Interviewer: How does a binder grip a surface where greasy side chains lie among acids and bases? The target is an HD/PDEase domain-containing protein from unclassified Syntrophobacteraceae.

Target sequence: MTVPGIQQCTDLMARVQLPPHIQEHSLRVAQVSVFLGRHLNRNSVRLDLELLVAAALLHDIAKGICIDSGCSHAALGAEMLNDWGYPQLAPIVAEHVFISPAAVAAPINESIVVNYADKRVRHTDIVDLDCRFADLIRRYAKNQQHEQALHAKLELYRQLEQRLFEHVAIVPADLGKATQEDLSVGA

The 90-residue starting minibinder: MTPYEREQAEAFRTAERITREMKSYSPREIAQEVRRVLGKRRFLEHFHAVIRAGLRVAAPGDKHTREAIFILARIYWRDNNGKPSEDAYY

This is the structural model for those sequences.
């Protein structure tokens, strides 16, 4: 199974004309993912950092198309990655918009790290979960039911954050340091 | 293969054929022909297959085919009554 390198990921983004602001967002998510992933790996979690970088860079690969159509960018993006020969990335991309109690409880893997990192990044800014979800609620909640669903998701991400940081010597606020993270992870 | 999977494969092949054969036409004409031949139901049901087919046809740097893909996305929005999926914003 092949994992695309950083240049290959950049080429794929260009190939689909991914808007620059989404590319910049994905770069920041990759930095947070790798920063956290390196700390997790120092503490007996066994993440594939090359897979983590690629999945984070490409998690929104279909978003340019889906902004216009309203379709699920996670689902289409996963199908695109399968078509391109990257089946290891596809489930990570498919899953990044969902969170469940089972996912929070499962062994820590690349999928949940990308998913969490995406919720710590608003555009290109590293923000806490409360800030990220306040922004999502303000922008996208159309009624009380949508707002309650987003609050329920926020609670699951708080539980995930607590669990992730039980495995590292840093605290969630330290993710702000990820803006300097080098994505070259052993290529 | 399920009947759904057969229909999906047919939609993929149809979109791929039209996109490849009509490269000399405008992006709008390409998109409109794909939509016309599939009809509304199959286009909506198999939209991902349509997009994936267009992406297979589009060589690197092929802005013409890419524009047809984006027009197809806008046709989907219209045909789907402007309804985003629940996860469209994440």
């Amino acid at each position: 199974m092949t994992v695309p390198g950083i240049q290959q990921c950049t080429d794929l983004m260009a190939r689909v004309q991914l808007p620059p602001h989404i590319q910049e967002h994905s770069l920041r998510v990759a930095q947070v993912s790798v920063f956290l992933g390196r700390h997790l790996n120092r503490n007996s979690v066994r993440l594939d950092l090359e897979l983590l970088v690629a999945a984070a860079l490409l998690h929104d690969i279909a978003k340019g198309i889906c902004i216009d159509s309203g379709c699920s960018h996670a689902a289409l993006g996963a199908e695109m990655l399968n078509d391109w020969g990257y089946p290891q990335l596809a489930p990570i991309v498919a899953e990044h918009v969902f969170i469940s109690p089972a996912a929070v409880a499962a062994p820590i893997n690349e999928s949940i790290v990308v998913n969490y990192a995406d919720k710590r990044v608003r555009h290109t800014d590293i923000v806490d979960l409360d800030c990220r979800f306040a922004d999502l609620i303000r922008r996208y909640a159309k009624n009380q039911q949508h707002e309650q669903a987003l609050h329920a998701k926020l609670e699951l991400y708080r539980q995930l954050e607590q669990r992730l940081f039980e495995h590292v010597a840093i605290v969630p606020a330290d993710l702000g340091k990820a803006t300097q993270e080098d994505l070259s992870v052993g290529a | 293969m399920t009947p759904y999977e057969r229909e999906q494969a047919e939609a993929f092949r149809t979109a791929e054929r039209i996109t490849r054969e009509m490269k000399s036409y405008s992006p709008r004409e390409i998109a409109q022909e794909v939509r016309r031949v599939l009809g509304k139901r199959r286009f909506l049901e198999h939209f991902h297959a349509v997009i994936r087919a267009g992406l297979r046809v589009a060589a690197p740097g092929d802005k013409h085919t890419r524009e047809a893909i984006f027009i197809l996305a806008r046709i989907y929005w219209r045909d789907n009554n402007g309804k985003p999926s629940e996860d469209a914003y994440y």

Designer: It has to cover the nonpolar patches while suiting the charges around them. All structures and binding effects here are computed, not measured, and may be mistaken.

Interviewer: The first trial is Arg52→Lys/Tyr89→His. Binder Arg52, in helix 3, forms salt bridges with target Glu79 and Asp83; loop residue Tyr89 rests against target Tyr140.

Designer: Predicted affinity decreases sharply, and the start remains the parent sequence. The binder finds no reliable placement, so there are no new contacts to read. Lysine may bridge the acids less well, but either swap could be responsible.

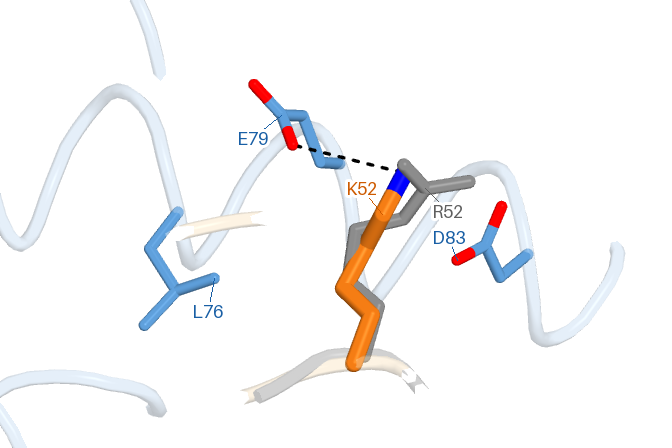
Arg52→Lys near target Leu76, Glu79 and Asp83, with the old side chain gray, the new one orange and target residues blue. Here and below, any dashes link polar atoms that lie close in one sampled model; the text goes by what most predictions agree on, which may be fewer bonds.

Interviewer: What about Trp77→Arg/Pro84→Lys? Trp77, in helix 4, covers target Ser69 and Gly70, while loop residue Pro84 grazes Gly70.

Designer: Predicted affinity increases, and both swaps enter the parent sequence. Arg77 hydrogen-bonds to the target's Ile67 backbone and lies along Asp68 and Ser69; Lys84 meets Gly70. Binder Arg52 loses its bridge to Glu79. Positive charge near Asp68 may help, though neither swap is tested alone.

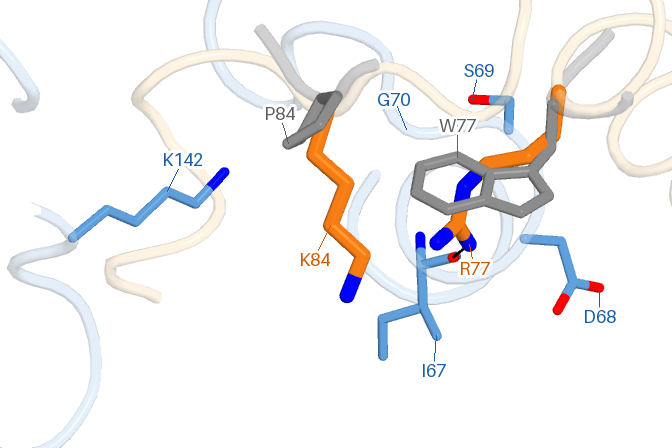
Trp77→Arg/Pro84→Lys beside target Ile67, Asp68, Ser69 and Gly70.

Interviewer: Next comes Arg66→Met/Asn81→Gly. Arg66, in helix 4, touches target Arg15, Val16 and Gln17, hydrogen-bonding to Gln17 and the Arg15 backbone. Loop residue Asn81 has no lasting target contact.

Designer: The pair increases predicted affinity and is carried forward. Met66 sits against Val16 and Gln17 without those hydrogen bonds, while Gly81 stays off the target. Binder Pro60 now meets Arg15, and Ala73 meets Ile65. Removing a positive charge beside Arg15 plausibly relieves repulsion, but glycine could also help the loop turn.

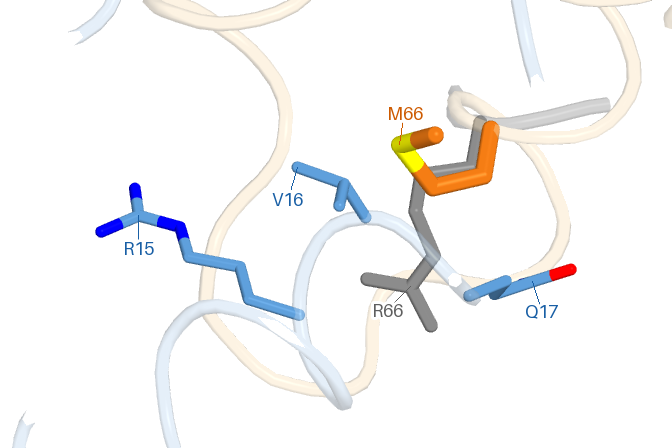
Arg66→Met beside target Arg15, Val16 and Gln17.

Interviewer: And Ala73→Gly/Lys84→Arg? Ala73, in helix 4, nestles against target Ile65, Asp68 and Ser69. In this parent sequence, Lys84 only brushes Gly70.

Designer: Predicted affinity holds about level, so neither is kept. Gly73 nearly loses touch with the target, while Arg84 contacts Gly70 and hydrogen-bonds to the Ile67 backbone. A loss and a gain may cancel.

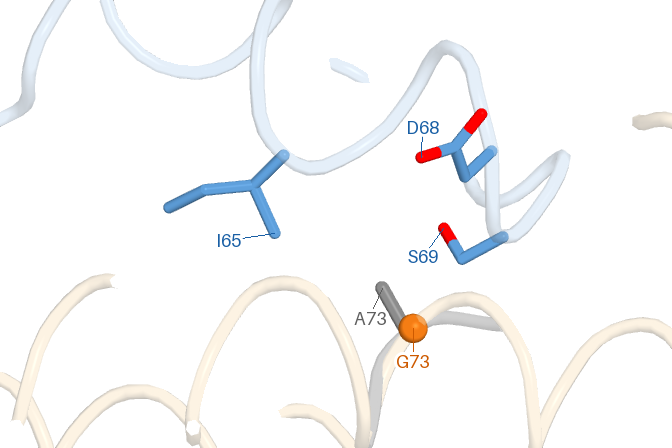
Ala73→Gly near target Ile65, Asp68 and Ser69.

Interviewer: Take Lys84→Gln/Asp87→Asn, at that light Gly70 contact and a loop residue touching target Val97.

Designer: There is little change in predicted affinity, and the parent sequence stays. Gln84 rests on Gly70 and Asn87 on Val97. Neither original charge formed a salt bridge, which may be why neutral amides serve.

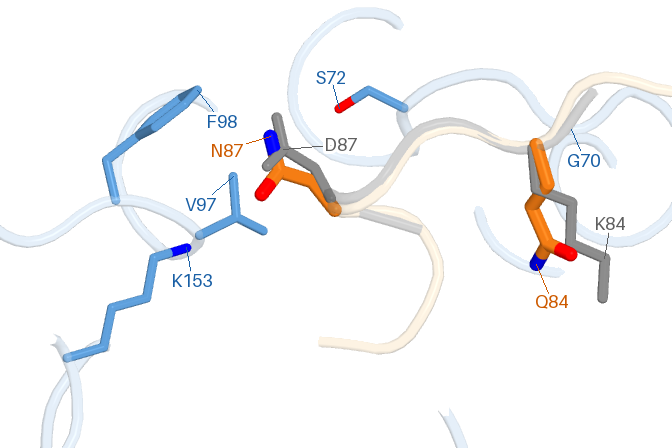
Lys84→Gln/Asp87→Asn near target Gly70, Ser72 and Val97.

Interviewer: How does Tyr76→His/Arg77→Ala fare? Tyr76, in helix 4, touches target Ser69 and Cys71, and Arg77 bonds to the Ile67 backbone.

Designer: Predicted affinity is essentially unchanged; both are set aside. His76 hydrogen-bonds to the Ser69 backbone, and Ala77 touches only Ser69. Arginine's bond seems dispensable, unless histidine's makes up for it.

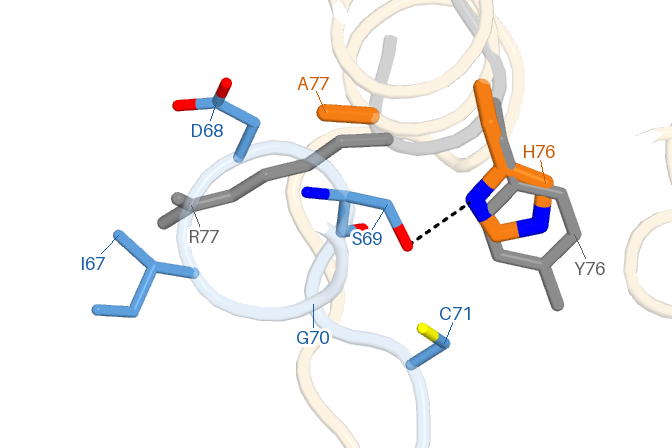
Tyr76→His/Arg77→Ala along target Ile67, Asp68, Ser69 and Cys71.

Interviewer: Consider Arg52→His/Arg77→Asp. Arg52 touches target Glu79 and bridges to Asp83, while Arg77 lies against Asp68 and Ser69.

Designer: A large decrease in predicted affinity rules the pair out. His52 touches Glu79 and Met80, but the salt bridge is gone. Asp77 keeps only Ser69 and brings negative charge near Asp68. Both swaps plausibly suit this acidic surface poorly, and their shares cannot be separated.

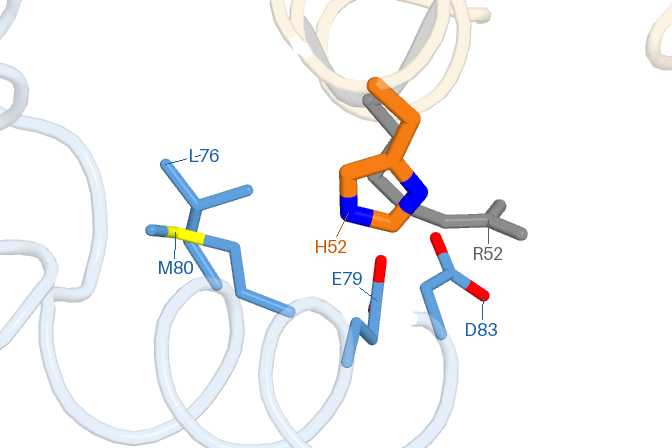
Arg52→His near target Glu79, Met80 and Asp83.

Interviewer: What of Ala88→Ser/Tyr89→Leu, in the tail? Ala88 skims target Lys63, Cys71 and His73, and Tyr89 leans on Tyr140.

Designer: Predicted affinity hardly moves, and nothing is adopted. Ser88 remains peripheral, and Leu89 keeps the Tyr140 contact, suggesting that a nonpolar side chain suffices without a ring.

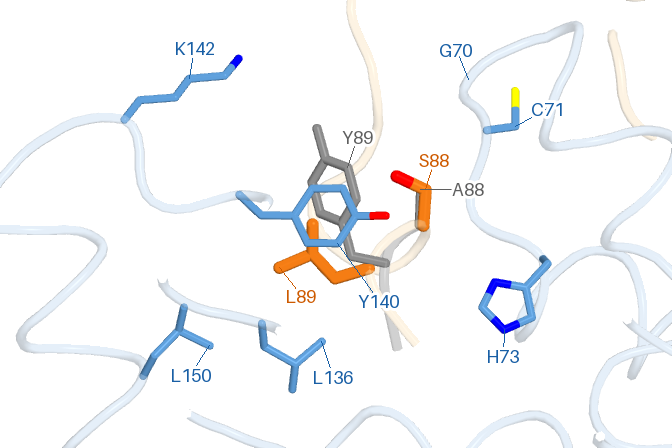
Ala88→Ser/Tyr89→Leu near target Cys71, His73 and Tyr140.

Interviewer: Now Pro60→Gln/Tyr90→Asp. Loop residue Pro60 touches target Arg15. Terminal Tyr90 contacts Val97, Lys119 and Leu136, and its backbone bonds to His73.

Designer: The parent sequence stands, with predicted affinity about the same. Gln60 keeps Arg15 and hydrogen-bonds to the target's Asp11 backbone. Asp90 keeps Val97, bonds through its backbone to Lys63 and forms a salt bridge with Lys153. Polar gains may offset the lost ring.

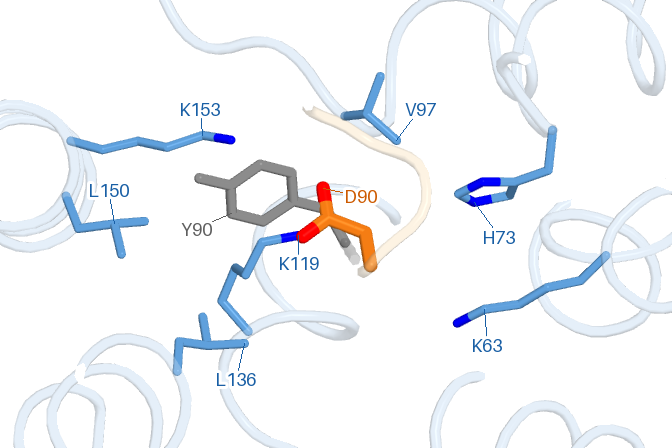
Tyr90→Asp among target Lys63, His73, Val97, Leu136 and Lys153.

Interviewer: Then there is Met66→Tyr/Arg77→Gly, replacing the methionine on target Val16 and Gln17 and the arginine along Ile67 to Ser69.

Designer: Here predicted affinity decreases, and the swaps are dropped. Tyr66 touches Arg15 and Val16, while Gly77 makes only faint contact. Binder Ala73 loses Asp68 and Ser69, and Tyr76 loses Cys71. Glycine may loosen this part of helix 4, or the bulkier tyrosine may displace it.

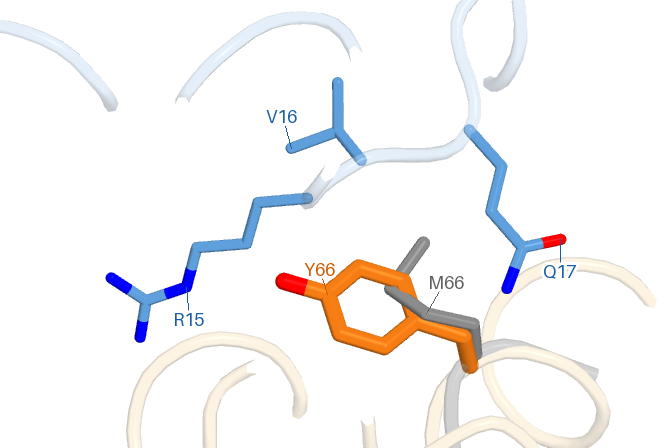
Met66→Tyr beside target Arg15, Val16 and Gln17.

Interviewer: What happens with Lys63→His/Phe70→Tyr, both in the binder's helix 4? Its Lys63 grazes target Gln17, and Phe70 lies against Gln17 and Ile65.

Designer: No real shift in predicted affinity appears, so neither is retained. His63 hydrogen-bonds to Gln17. Tyr70 bonds to the backbone of Val16 and Gln17 and contacts Gly64 and Ile65. The new bonds may merely replace bonds to water.

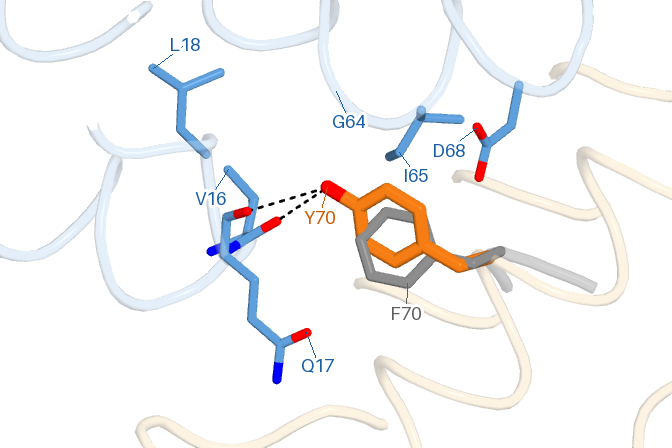
Phe70→Tyr near target Val16, Gln17, Gly64 and Ile65.

Interviewer: And Ile51→Thr/Tyr89→Trp? Ile51, in helix 3, contacts target Ile65 and Leu76; Tyr89 has Tyr140.

Designer: Predicted affinity stays roughly where it was, as does the parent sequence. Thr51 keeps both partners, and Trp89 extends to target His146 and Leu150. Binder Tyr90 loses its His73 bond and Ala73 leaves Ile65, perhaps offsetting the larger ring's reach.

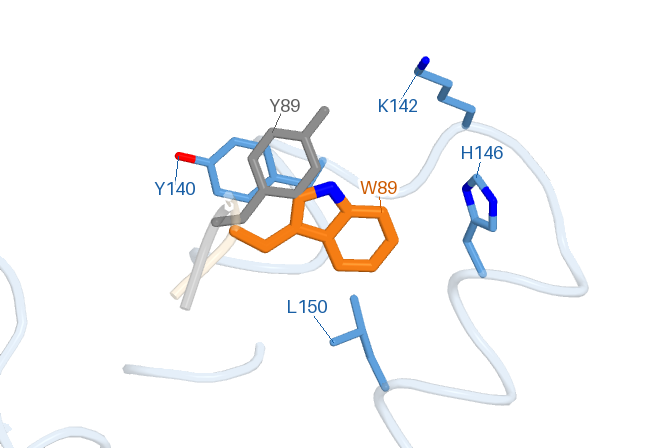
Tyr89→Trp beside target Tyr140, His146 and Leu150.

Interviewer: Take Tyr76→Met/Arg77→Asn, changing the ring on target Ser69 and Cys71 and the arginine bonded to Ile67.

Designer: This leaves predicted affinity similar and is not kept. Both new residues touch only Ser69. Losing the other contacts costs little, suggesting a tolerant edge of the interface.

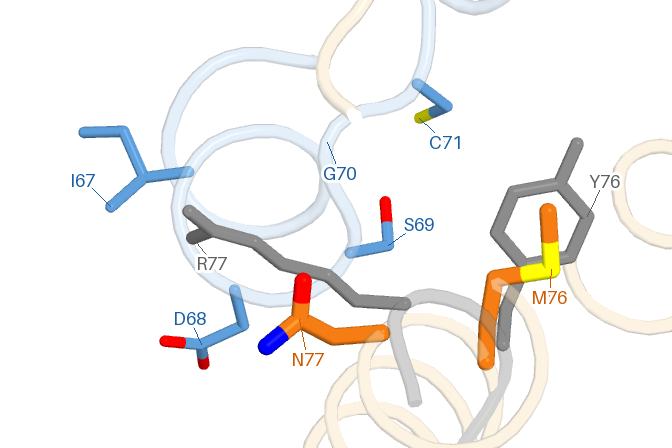
Tyr76→Met/Arg77→Asn along target Ile67, Ser69 and Cys71.

Interviewer: What about Arg77→His/Lys84→Leu? These replace the arginine along target Ile67 to Ser69 and the lysine skimming Gly70.

Designer: Predicted affinity is again steady, and the parent sequence remains. His77 touches Ser69, and Leu84 scarcely reaches Gly70. Neither positive charge seems essential, so the earlier gain may owe something to removing tryptophan or proline.

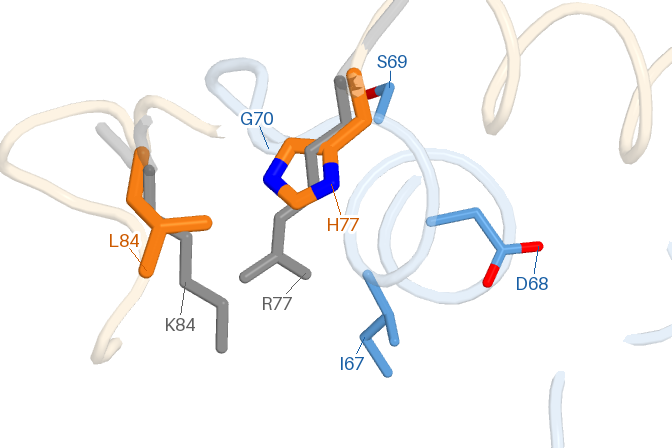
Arg77→His/Lys84→Leu near target Ile67, Ser69 and Gly70.

Interviewer: How about Ala58→Ile/Ala73→Pro? The backbone of loop residue Ala58 hydrogen-bonds to target Arg15, and Ala73 fits against Ile65, Asp68 and Ser69.

Designer: Predicted affinity decreases steeply, and both are discarded. Ile58 loses the bond, Pro73 loses Asp68, and binder Phe47 and Tyr76 leave Ser69. Proline may distort helix 4, while branched isoleucine may disturb the loop.

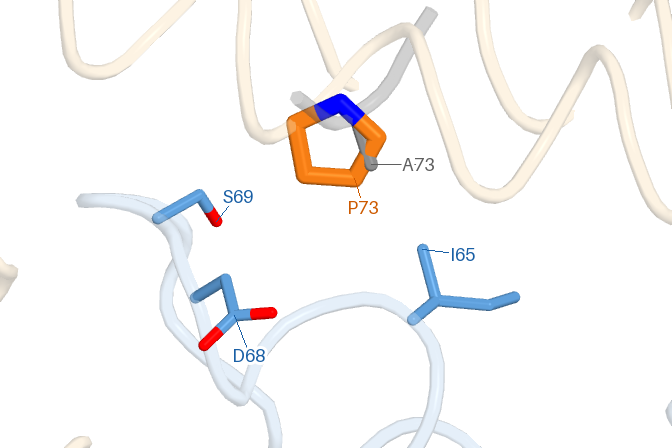
Ala73→Pro near target Ile65, Asp68 and Ser69.

Interviewer: Which design comes out best overall?

Designer: The one carrying Arg66→Met/Trp77→Arg/Asn81→Gly/Pro84→Lys, with a confidently modelled interface and a large increase in predicted affinity over the start.

Its sequence: MTPYEREQAEAFRTAERITREMKSYSPREIAQEVRRVLGKRRFLEHFHAVIRAGLRVAAPGDKHTMEAIFILARIYRRDNGGKKSEDAYY

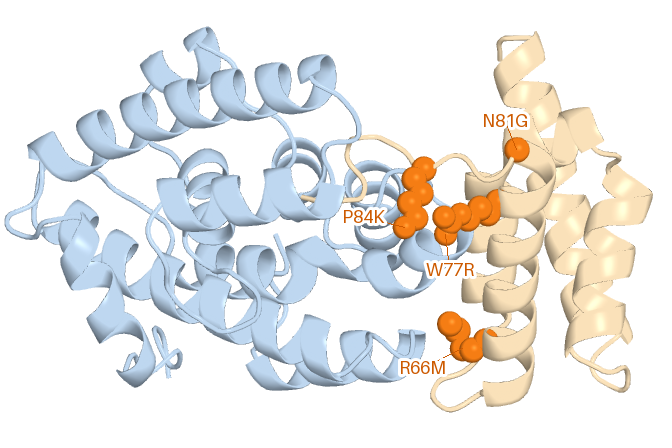
The whole final complex, with the target pale blue, the binder pale orange and side chains that differ from the start as orange spheres.

Interviewer: So what does this target want from a binder?

Designer: The predictions favor nonpolar cover of target Ile65, Leu76 and Met80, supplied by binder Ile51, Leu55, Ile69 and Phe70. Beside that, binder His48 bonds to Glu79, Arg52 pairs with Asp83 and Arg74 with Asp68, and Ser85 bonds to Gly70 backbone to backbone. Of these, only positions 51, 52 and 70 are varied: threonine at 51 and tyrosine at 70 are tolerated, while both replacements of Arg52 accompany large predicted losses.

They also favor neutral, flexible methionine at 66, near the target's Arg15, and small residues at 58 and 73. Binder positions 76 and 84 accept varied side chains, 89 accepts large nonpolar ones, and 77 takes arginine, alanine, asparagine or histidine. The swaps to avoid, with the caution that each comes paired with another, are those that remove Arg52 or put aspartate or glycine at 77, proline at 73, isoleucine at 58, tyrosine at 66 or histidine at 89.